Mutating a nanobody against a Levybacteria peptidoglycan binding domain

An isoleucine juts from a helix of the target, ringed by the starting nanobody's hydrophobic side chains. The target is a peptidoglycan binding domain-containing protein from Candidatus Levybacteria. All structures and binding outcomes here are computed predictions, not laboratory measurements.

Target sequence: MQQTKKQKLRVKRKKFGLVLMLTGYSILLLTGFSYLVQLRFFPDALISPISKQSFASIAAVLERKKIAYESIEKIDNYYLIRMKDNGEVLIPDKKNLEEQVSSLQLILARLKIEGKTFRRLDFRYEKTVILF

Starting nanobody, our first lead: QVQLVESGGGLVQAGGSLRLSCAASGYVSDDYVFGWFRQAPGKEREGVAAMNGAGDSTLYADSVKGRFTISRDKGKNTVYLQMDSLKPEDTATYYCAAIDLGRADDDNLQWGQGTQVTVSS

Computed backbone of the complex, before any changes:
């Protein structure tokens, strides 16, 4: 009876030790992965808050709406977006950005469904102008 | 991958109405764009209406603005095209299409089989 009790406790200790080791290893891996993900740092450029806010805003909206692009350039009163297929998109800075980018999203999807490419999509007019 | 099945086409007199349905099977997210397209015999396929998966934006061809309405029921995974004030020039095969903007590859576009809409004078 005492020997059986001692053996049961020893097996319980061994299983408990194994669980603690596996749990600790898992926590270490998750903590390390989380820490590596959080080690992202690029010092923000020292630019005016309005200019920085404008660029971050248009890039954030494009990425949220799954629009792939190569580059964004601010030109006077509009943004020039260069697409990966060499198309250009011109979005005025004075209009509602969310509405313009949502309209862009639908136009790009329509063109892809139709199998068409474009050279320029110009949102600076009352109606969007498409140059093929 | 989603599969799309259109229904609701038919014969209708000018001035009448039809509602097309596009049932999607498979996973659908807010990253999808849904569209209705039409093709008449001897003509190129043209876009009629589109909406994003979030339902916050729509796009219409000028020829159908004010007469057609695209909508979606997320609970039924179904996209609709309500067609009012139909004209004979609306006669075409109507297709539903979906594009998954969350995928970067060429396999992100799906088509339905089409449904015939015929508008008589």
């Amino acid at each position: 009876m005492q020997q059986t009790k001692k053996q049961k406790l020893r097996v319980k200790r061994k299983k408990f030790g194994l669980v603690l080791m596996l749990t600790g290893y898992s926590i270490l891996l998750l903590t390390g992965f989380s820490y590596l993900v959080q080690l992202r740092f690029f010092p923000d450029a020292l630019i005016s808050p309005i200019s920085k806010q404008s660029f971050a805003s248009i890039a954030a909206v494009l990425e949220r709406k799954k629009i792939a692009y190569e580059s964004i350039e601010k030109i006077d009163n509009y943004y020039l977006i260069r697409m990966k297929d060499n198309g250009e998109v011109l979005i005025p800075d004075k209009k509602n950005l969310e509405e313009q980018v949502s309209s862009l999203q639908l136009i790009l999807a329509r063109l892809k469904i139709e199998g068409k490419t474009f050279r320029r999509l110009d949102f600076r007019y009352e109606k969007t102008v498409i140059l093929f | 991958q989603v599969q799309l099945v259109e229904s609701g086409g038919g014969l209708v007199q000018a001035g009448g109405s039809l509602r097309l349905s596009c049932a999607a099977s498979g996973y659908v997210s807010d990253d999808y764009v849904f569209g209705w397209f039409r093709q008449a015999p001897g003509k190129e396929r043209e876009g009629v209406a589109a909406m994003n998966g979030a339902g916050d934006s729509t796009l219409y061809a000028d020829s159908v603005k004010g007469r057609f309405t695209i909508s979606r029921d997320k609970g039924k995974n179904t996209v609709y095209l309500q067609m009012d004030s139909l004209k004979p020039e609306d006669t075409a095969t109507y297709y539903c299409a979906a594009i998954d903007l969350g995928r970067a590859d060429d396999d992100n576009l799906q088509w339905g089989q089409g449904t015939q809409v015929t508008v008589s004078s």

Numbering runs sequentially along each chain, with no antibody scheme. That isoleucine is Ile113, on a helical stretch from Ser102 to Glu114; the target's loop residues Lys66 to Ala68 lie alongside. Each candidate is made from the current lead and compared with it. Mutated residues are always the binder's, and the residues they touch are the target's.

1. Valine 33 in CDR1 rests on Gln105, Leu106 and Ala109, while alanine 50 in CDR2 grazes Leu106. What follows from valine 33 to threonine with alanine 50 to glycine? Result: Predicted affinity is about the same, and the lead stays. Thr33 keeps only Ala109, and Gly50 still grazes Leu106. New packing by the binder's Ser57 and Ile99 may offset the losses.

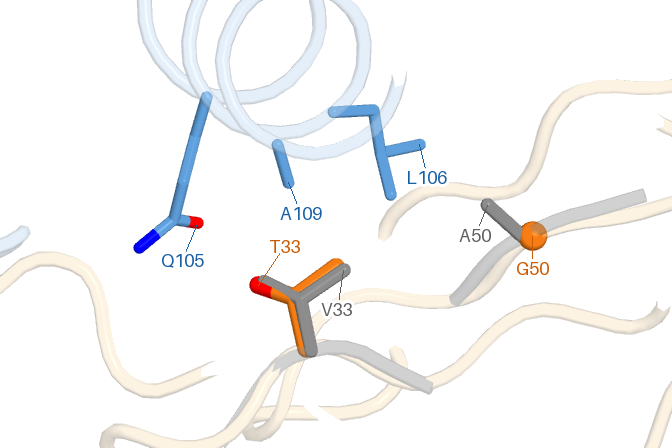
Valine 33 to threonine and alanine 50 to glycine by the target's Gln105, Leu106 and Ala109, with old side chains gray, new ones orange and target residues blue. The close-ups each come from a single predicted structure, whose polar contacts are dashed; the text counts only contacts that most of the models share.

2. On that same helical patch, what does valine 33 to phenylalanine do alone? Result: The candidate is predicted to bind more weakly and is dropped. The ring reaches the same residues, but the binder's Leu101 and Asn108 lose their contacts, suggesting that its bulk displaces CDR3.

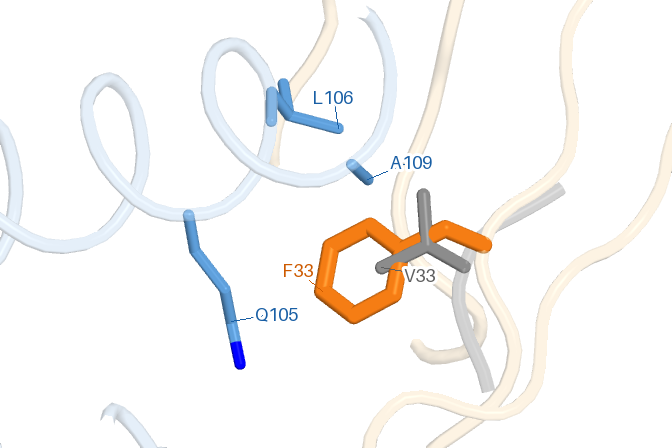
Valine 33 to phenylalanine beside the target's Gln105, Leu106 and Ala109.

3. Alanine 50 only brushes Leu106, and arginine 103 in CDR3 has no steady partner. How do alanine 50 to tyrosine and arginine 103 to tyrosine fare together? Result: Predicted affinity is higher, and both enter the lead. Tyr50 lies against Arg110, while Tyr103 skims Lys112. Longer reach at 50 may help, as may removing a positive charge near a lysine; the pair does not separate them.

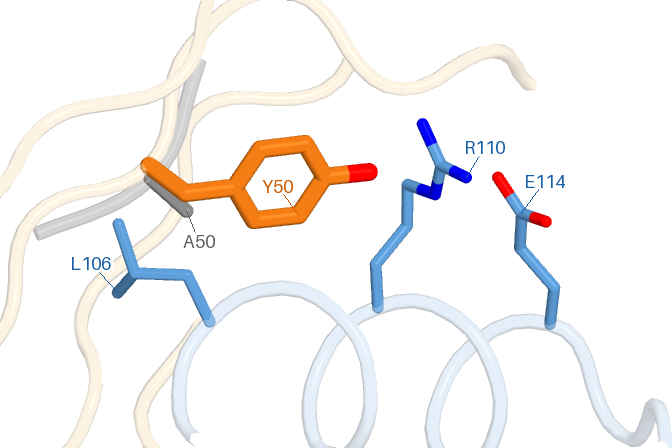
Alanine 50 to tyrosine with the target's Leu106, Arg110 and Glu114.

4. Leucine 101 in CDR3 now sits against Gln105, Leu108 and Ala109. What comes of leucine 101 to glycine? Result: This candidate is predicted to bind more tightly and becomes the current lead. Gly101 hardly touches the target, but the binder's Gly102 gains a backbone-to-backbone hydrogen bond with Ala68, and its Tyr103 packs against Met83 and hydrogen-bonds to Asp85. Glycine's small size and flexibility probably let the loop settle into a closer fit.

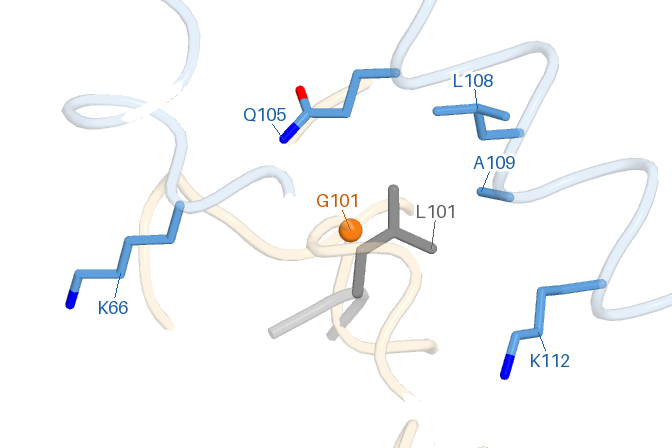
Leucine 101 to glycine among the target's Lys66, Gln105, Leu108 and Ala109.

5. Valine 28 in CDR1 makes no lasting contact with the target. What about valine 28 to threonine? Result: Predicted affinity falls, so valine stays. Thr28 has no partner either, yet the binder's Asn52 and Asp56 lose polar contacts with Gln105, Lys65 and Ser102. Nothing at position 28 explains this.

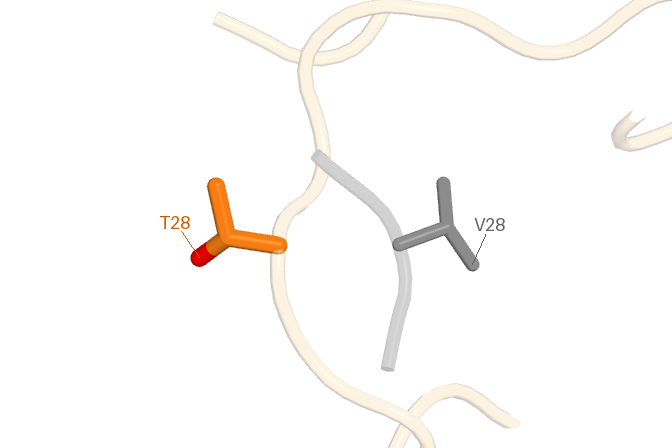
Valine 28 to threonine, with the old binder laid onto the new pose and no target residue near enough to draw.

6. Methionine 51 and threonine 58 in CDR2 both skim Leu106. How does the design respond to methionine 51 to asparagine with threonine 58 to lysine? Result: It is predicted to bind more weakly, and neither is kept. Both still skim Leu106, while the same Asn52 and Asp56 contacts vanish. The effect may be indirect, through CDR2's shape.

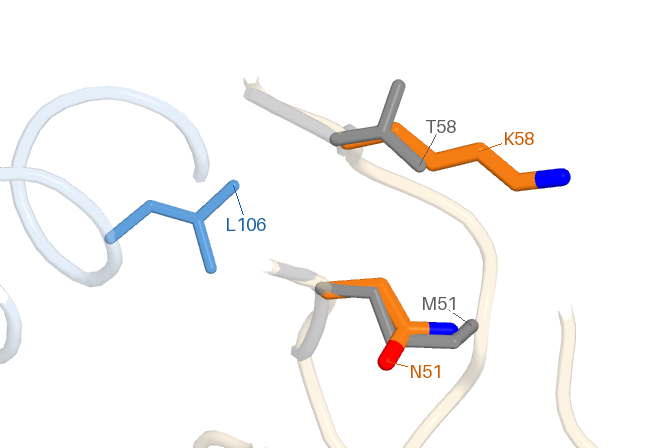
Methionine 51 to asparagine and threonine 58 to lysine near the target's Leu106.

7. Glycine 102 bonds to Ala68's backbone; tyrosine 103 lies against Met83, Leu108, Lys112 and Phe118 and hydrogen-bonds to Asp85. What happens with glycine 102 to proline and tyrosine 103 to histidine? Result: Predicted affinity is far lower, and the lead stands. Pro102 meets Gln105, Leu108 and Ala109 but loses the backbone bond, and His103 merely brushes Ala68. Proline is rigid and lacks an amide hydrogen, so it may spoil the pairing just as the tyrosine's packing disappears.

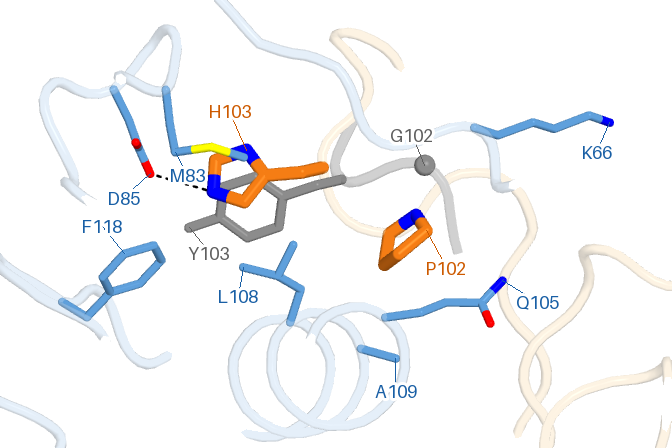
Glycine 102 to proline and tyrosine 103 to histidine with the target's Met83, Asp85, Leu108 and Phe118.

8. In CDR3, alanine 104 hydrogen-bonds to Lys112 through its backbone, and aspartate 107 forms a salt bridge with that lysine. Where do alanine 104 to glycine and aspartate 107 to isoleucine take us? Result: To a candidate predicted to bind much more weakly, which is discarded. Ile107 touches Lys112 but cannot pair with its charge, and Gly104 only grazes Ala68. Losing both polar links to the lysine is a plausible cause.

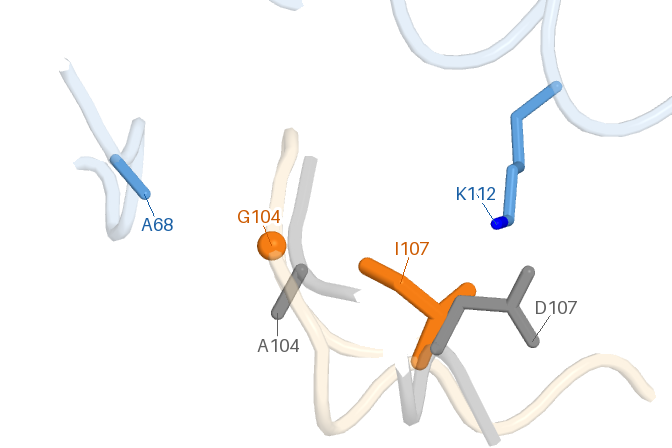
Alanine 104 to glycine and aspartate 107 to isoleucine by the target's Ala68 and Lys112.

9. Glycine 101 lightly touches Ile67 and Gln105, and tyrosine 103 spans Met83, Asp85, Leu108, Lys112 and Phe118. What do glycine 101 to aspartate and tyrosine 103 to leucine bring? Result: Predicted affinity drops sharply; neither is retained. Asp101 meets Gln105, Leu103 keeps only Leu108 and a backbone bond to Lys112, and the binder's Gly102 loses Ala68. A side chain at 101 may again hinder the loop, though the missing tyrosine could matter as much.

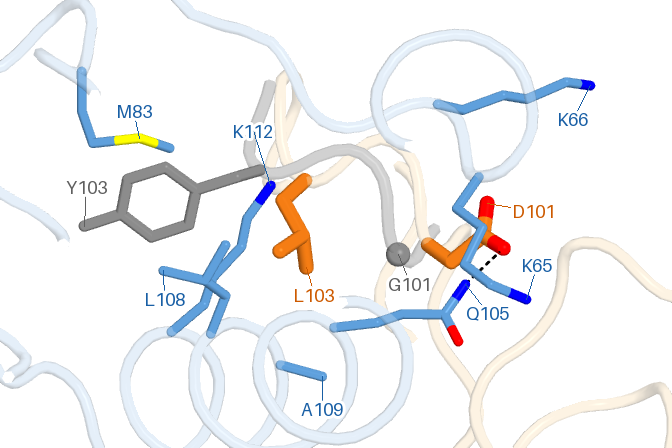
Glycine 101 to aspartate and tyrosine 103 to leucine near the target's Met83, Gln105, Leu108 and Lys112.

10. Isoleucine 99 in CDR3 rests on Ala109 and Ile113, and alanine 104 has its backbone bond to Lys112. How do isoleucine 99 to phenylalanine and alanine 104 to isoleucine compare? Result: The pair is predicted to bind more weakly and is set aside. Phe99 has no steady contact, while Ile104 covers Ala109, Lys112 and Ile113. The ring probably fits poorly where the branched chain sat.

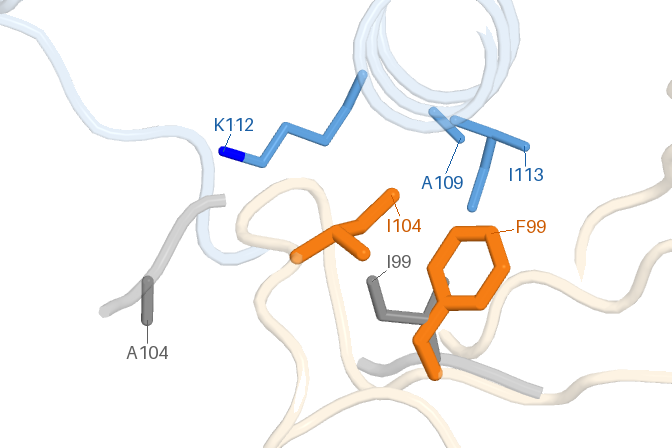
Isoleucine 99 to phenylalanine and alanine 104 to isoleucine by the target's Ala109, Lys112 and Ile113, with the old binder laid onto the new pose.

11. Glycine 102 still pairs with Ala68, and tyrosine 103 still reaches from Met83 to Phe118. What of glycine 102 to phenylalanine with tyrosine 103 to glutamate? Result: Predicted affinity barely changes, and the lead remains. Phe102 bonds to Lys66's backbone and covers Ile67, Gln105, Leu108 and Ala109, while Glu103 touches only Ala68. Hydrophobic packing at 102 may make up for the tyrosine's.

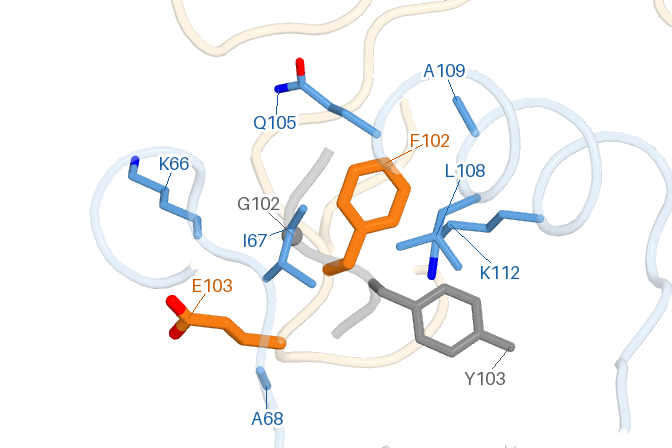
Glycine 102 to phenylalanine and tyrosine 103 to glutamate with the target's Lys66, Ile67, Ala68 and Leu108.

12. Leucine 59 in CDR2 leans on Arg110, and glycine 102 bonds to Ala68. What is the effect of leucine 59 to glutamine and glycine 102 to glutamate? Result: This candidate is predicted to bind far more weakly and goes no further. Gln59 hydrogen-bonds to the target's Ser103 and touches Leu106, but Glu102 only brushes Lys66 and Lys112. A charge may be ill suited to the largely hydrophobic groove between the target's loop and helix, although either mutation could be responsible.

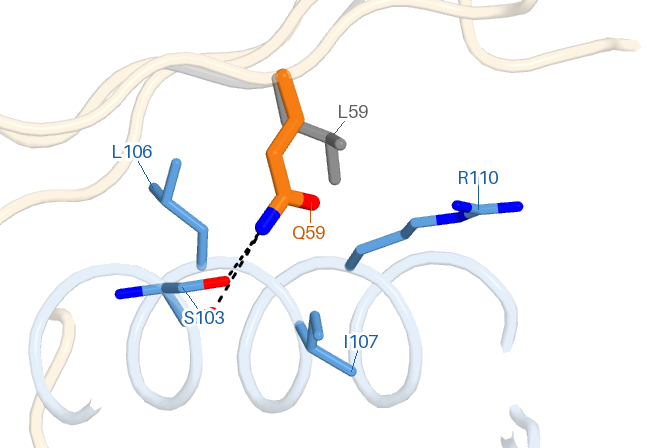
Leucine 59 to glutamine beside the target's Ser103, Leu106, Ile107 and Arg110.

13. Valine 33 sits on Gln105, Leu106 and Ala109, and aspartate 105 in CDR3 grazes Lys112. What follows valine 33 to isoleucine with aspartate 105 to asparagine? Result: Predicted affinity is much lower, so the lead holds. Ile33 keeps valine's partners, Asn105 has none, and the binder's Asn52 and Asp56 lose their polar contacts. Crowding at 33 would echo the phenylalanine result, but the lost negative charge may contribute.

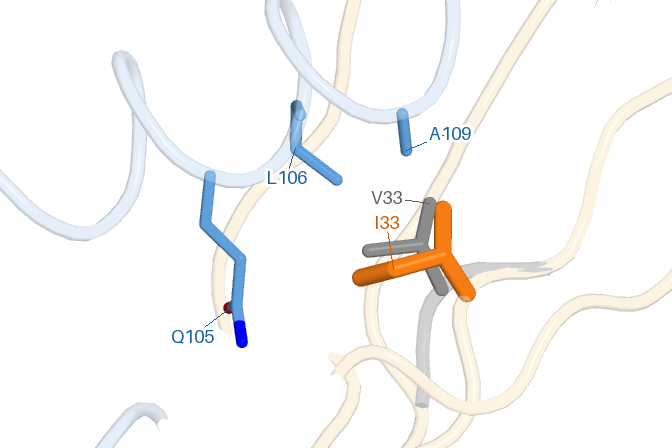
Valine 33 to isoleucine against the target's Gln105, Leu106 and Ala109.

14. Aspartate 31 in CDR1 forms a salt bridge with Lys66 and a backbone bond to Gln105; tyrosine 50 lies on Arg110 and hydrogen-bonds to Glu114. What results from aspartate 31 to glycine and tyrosine 50 to alanine? Result: A large fall in predicted affinity leaves the lead unchanged. Both new residues only skim the target, the pose shifts, and CDR3 loses bonds to Ala68, Asp85 and Lys112. Removing both holds together probably unseats the binder.

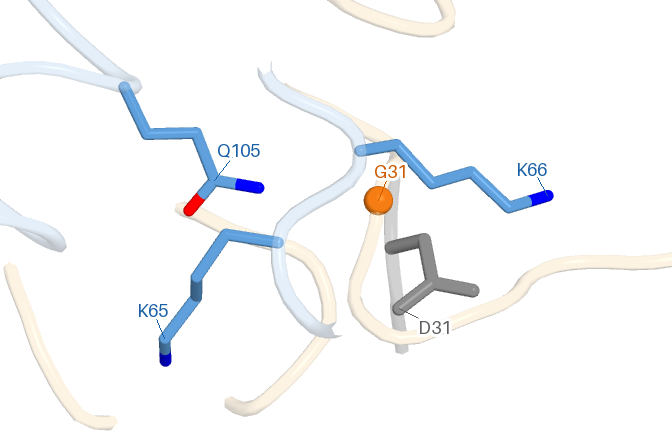
Aspartate 31 to glycine by the target's Lys65, Lys66 and Gln105, with the old binder laid onto the new pose.

15. Tyrosine 50 meets Arg110 and Glu114, and glycine 102 meets Ala68's backbone. How do tyrosine 50 to glutamate and glycine 102 to leucine fare? Result: The candidate is predicted to bind more tightly and becomes the current lead. Glu50 forms a salt bridge with Arg110. Leu102 bonds to the backbones of Lys66 and Ala68 and fills the groove lined by Ile67, Gln105, Leu108 and Ala109. Together these gains apparently outweigh polar contacts lost by the binder's Asp31, Asn52 and Asp56.

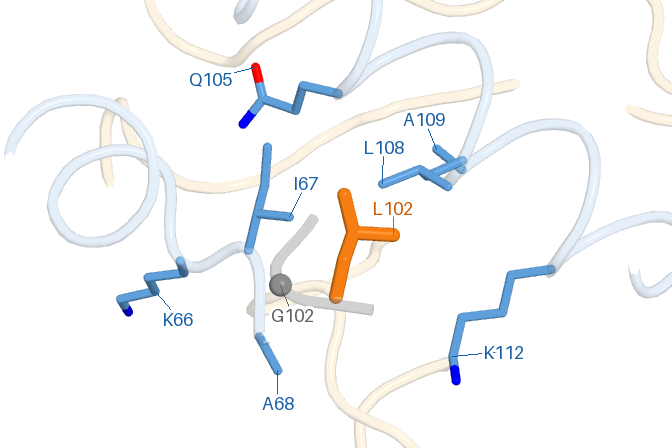
Glycine 102 to leucine among the target's Lys66, Ile67, Ala68, Gln105, Leu108 and Ala109.

16. Glutamate 50 pairs with Arg110, and isoleucine 99 touches Ala109, Lys112 and Ile113. What happens with glutamate 50 to alanine and isoleucine 99 to valine? Result: Predicted affinity is essentially unchanged, and the lead is kept. Val99 still covers Ala109 and Ile113, while Ala50 only brushes Leu106. The salt bridge seems dispensable here, suggesting that Leu102 supplied much of the previous gain.

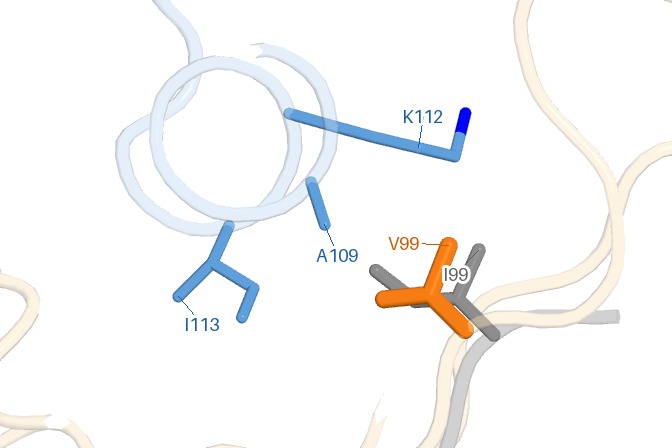
Isoleucine 99 to valine with the target's Ala109, Lys112 and Ile113.

17. Isoleucine 99 has those same partners, while aspartate 106 in CDR3 has no steady one. What about isoleucine 99 to threonine with aspartate 106 to glutamate? Result: Predicted affinity is lower, and both are dropped. Thr99 just grazes Lys112, and Glu106 finds no partner. Since the similarly sized valine is tolerated, threonine's polar hydroxyl probably suits this hydrophobic patch poorly.

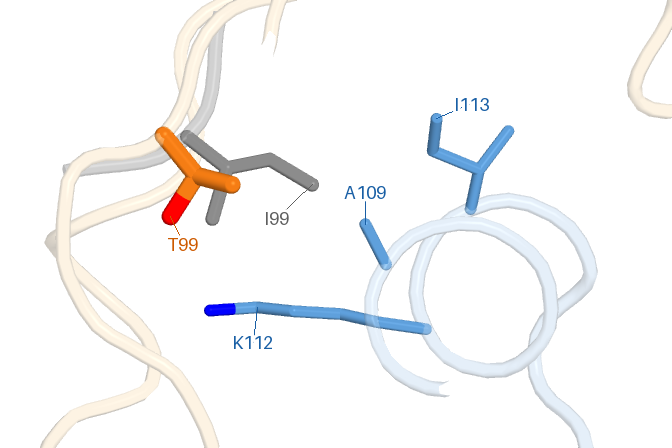
Isoleucine 99 to threonine beside the target's Ala109, Lys112 and Ile113.

18. Asparagine 52 in CDR2 now skims Ser102, Gln105 and Leu106, and leucine 102 occupies the groove beside Ile67. What do asparagine 52 to histidine and leucine 102 to phenylalanine do? Result: This pair is predicted to bind more weakly, so the lead stays. His52 hydrogen-bonds to Gln105. Phe102 keeps the backbone bonds, Leu108 and Ala109, but loses Ile67 and Gln105. The ring may fit less snugly than leucine, though the histidine's share is unknown.

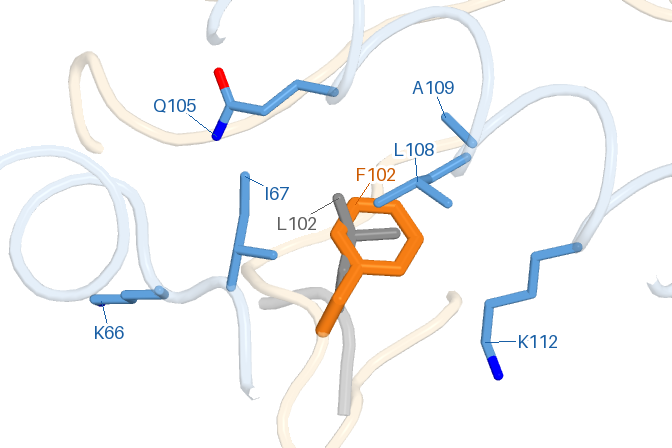
Leucine 102 to phenylalanine with the target's Lys66, Ile67, Gln105, Leu108 and Ala109.

The best design is candidate 15, predicted to bind far more tightly than the start, with a confidently modelled interface. Its net mutations are alanine 50 to glutamate, leucine 101 to glycine, glycine 102 to leucine and arginine 103 to tyrosine.

Final sequence: QVQLVESGGGLVQAGGSLRLSCAASGYVSDDYVFGWFRQAPGKEREGVAEMNGAGDSTLYADSVKGRFTISRDKGKNTVYLQMDSLKPEDTATYYCAAIDGLYADDDNLQWGQGTQVTVSS

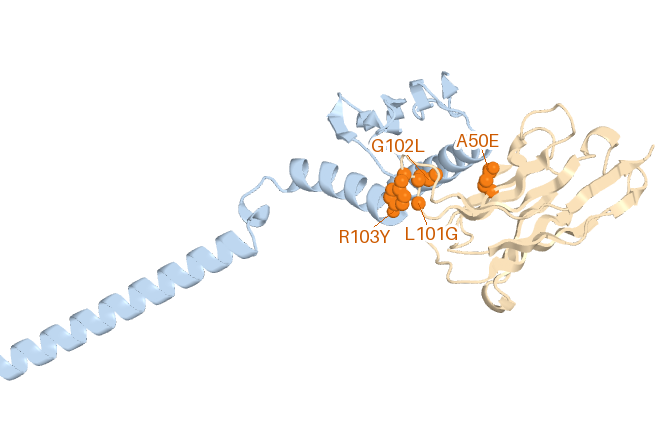
The final complex, with the target pale blue, the binder pale orange and side chains that differ from the start as orange spheres.

What does this target want from a binder? The predictions favor a CDR3 with glycine at 101 and leucine at 102, pairing with the backbone of the target's Lys66 and Ala68 while filling the groove between its Ile67 and Leu108. They favor isoleucine or valine at binder position 99, joining the binder's Phe37 and Ala97 around the target's Ile113, and a compact side chain such as valine at 33, over the target's Gln105, Leu106 and Ala109.

Around this core, the binder's Leu59 covers the target's Leu106, Ile107 and Arg110, and its Asp100 and Asn108 meet the target's Lys66 and Lys112. Glutamate at binder position 50 complements the target's Arg110 but appears optional, and the binder's Tyr103 is not among the final design's main contacts.

The predictions disfavor bulk at binder position 33. With less certainty, because these mutations come in pairs, they also disfavor an aromatic or polar residue at 99, proline or glutamate at 102, and removing the binder's aspartates near the target's Lys66 and Lys112.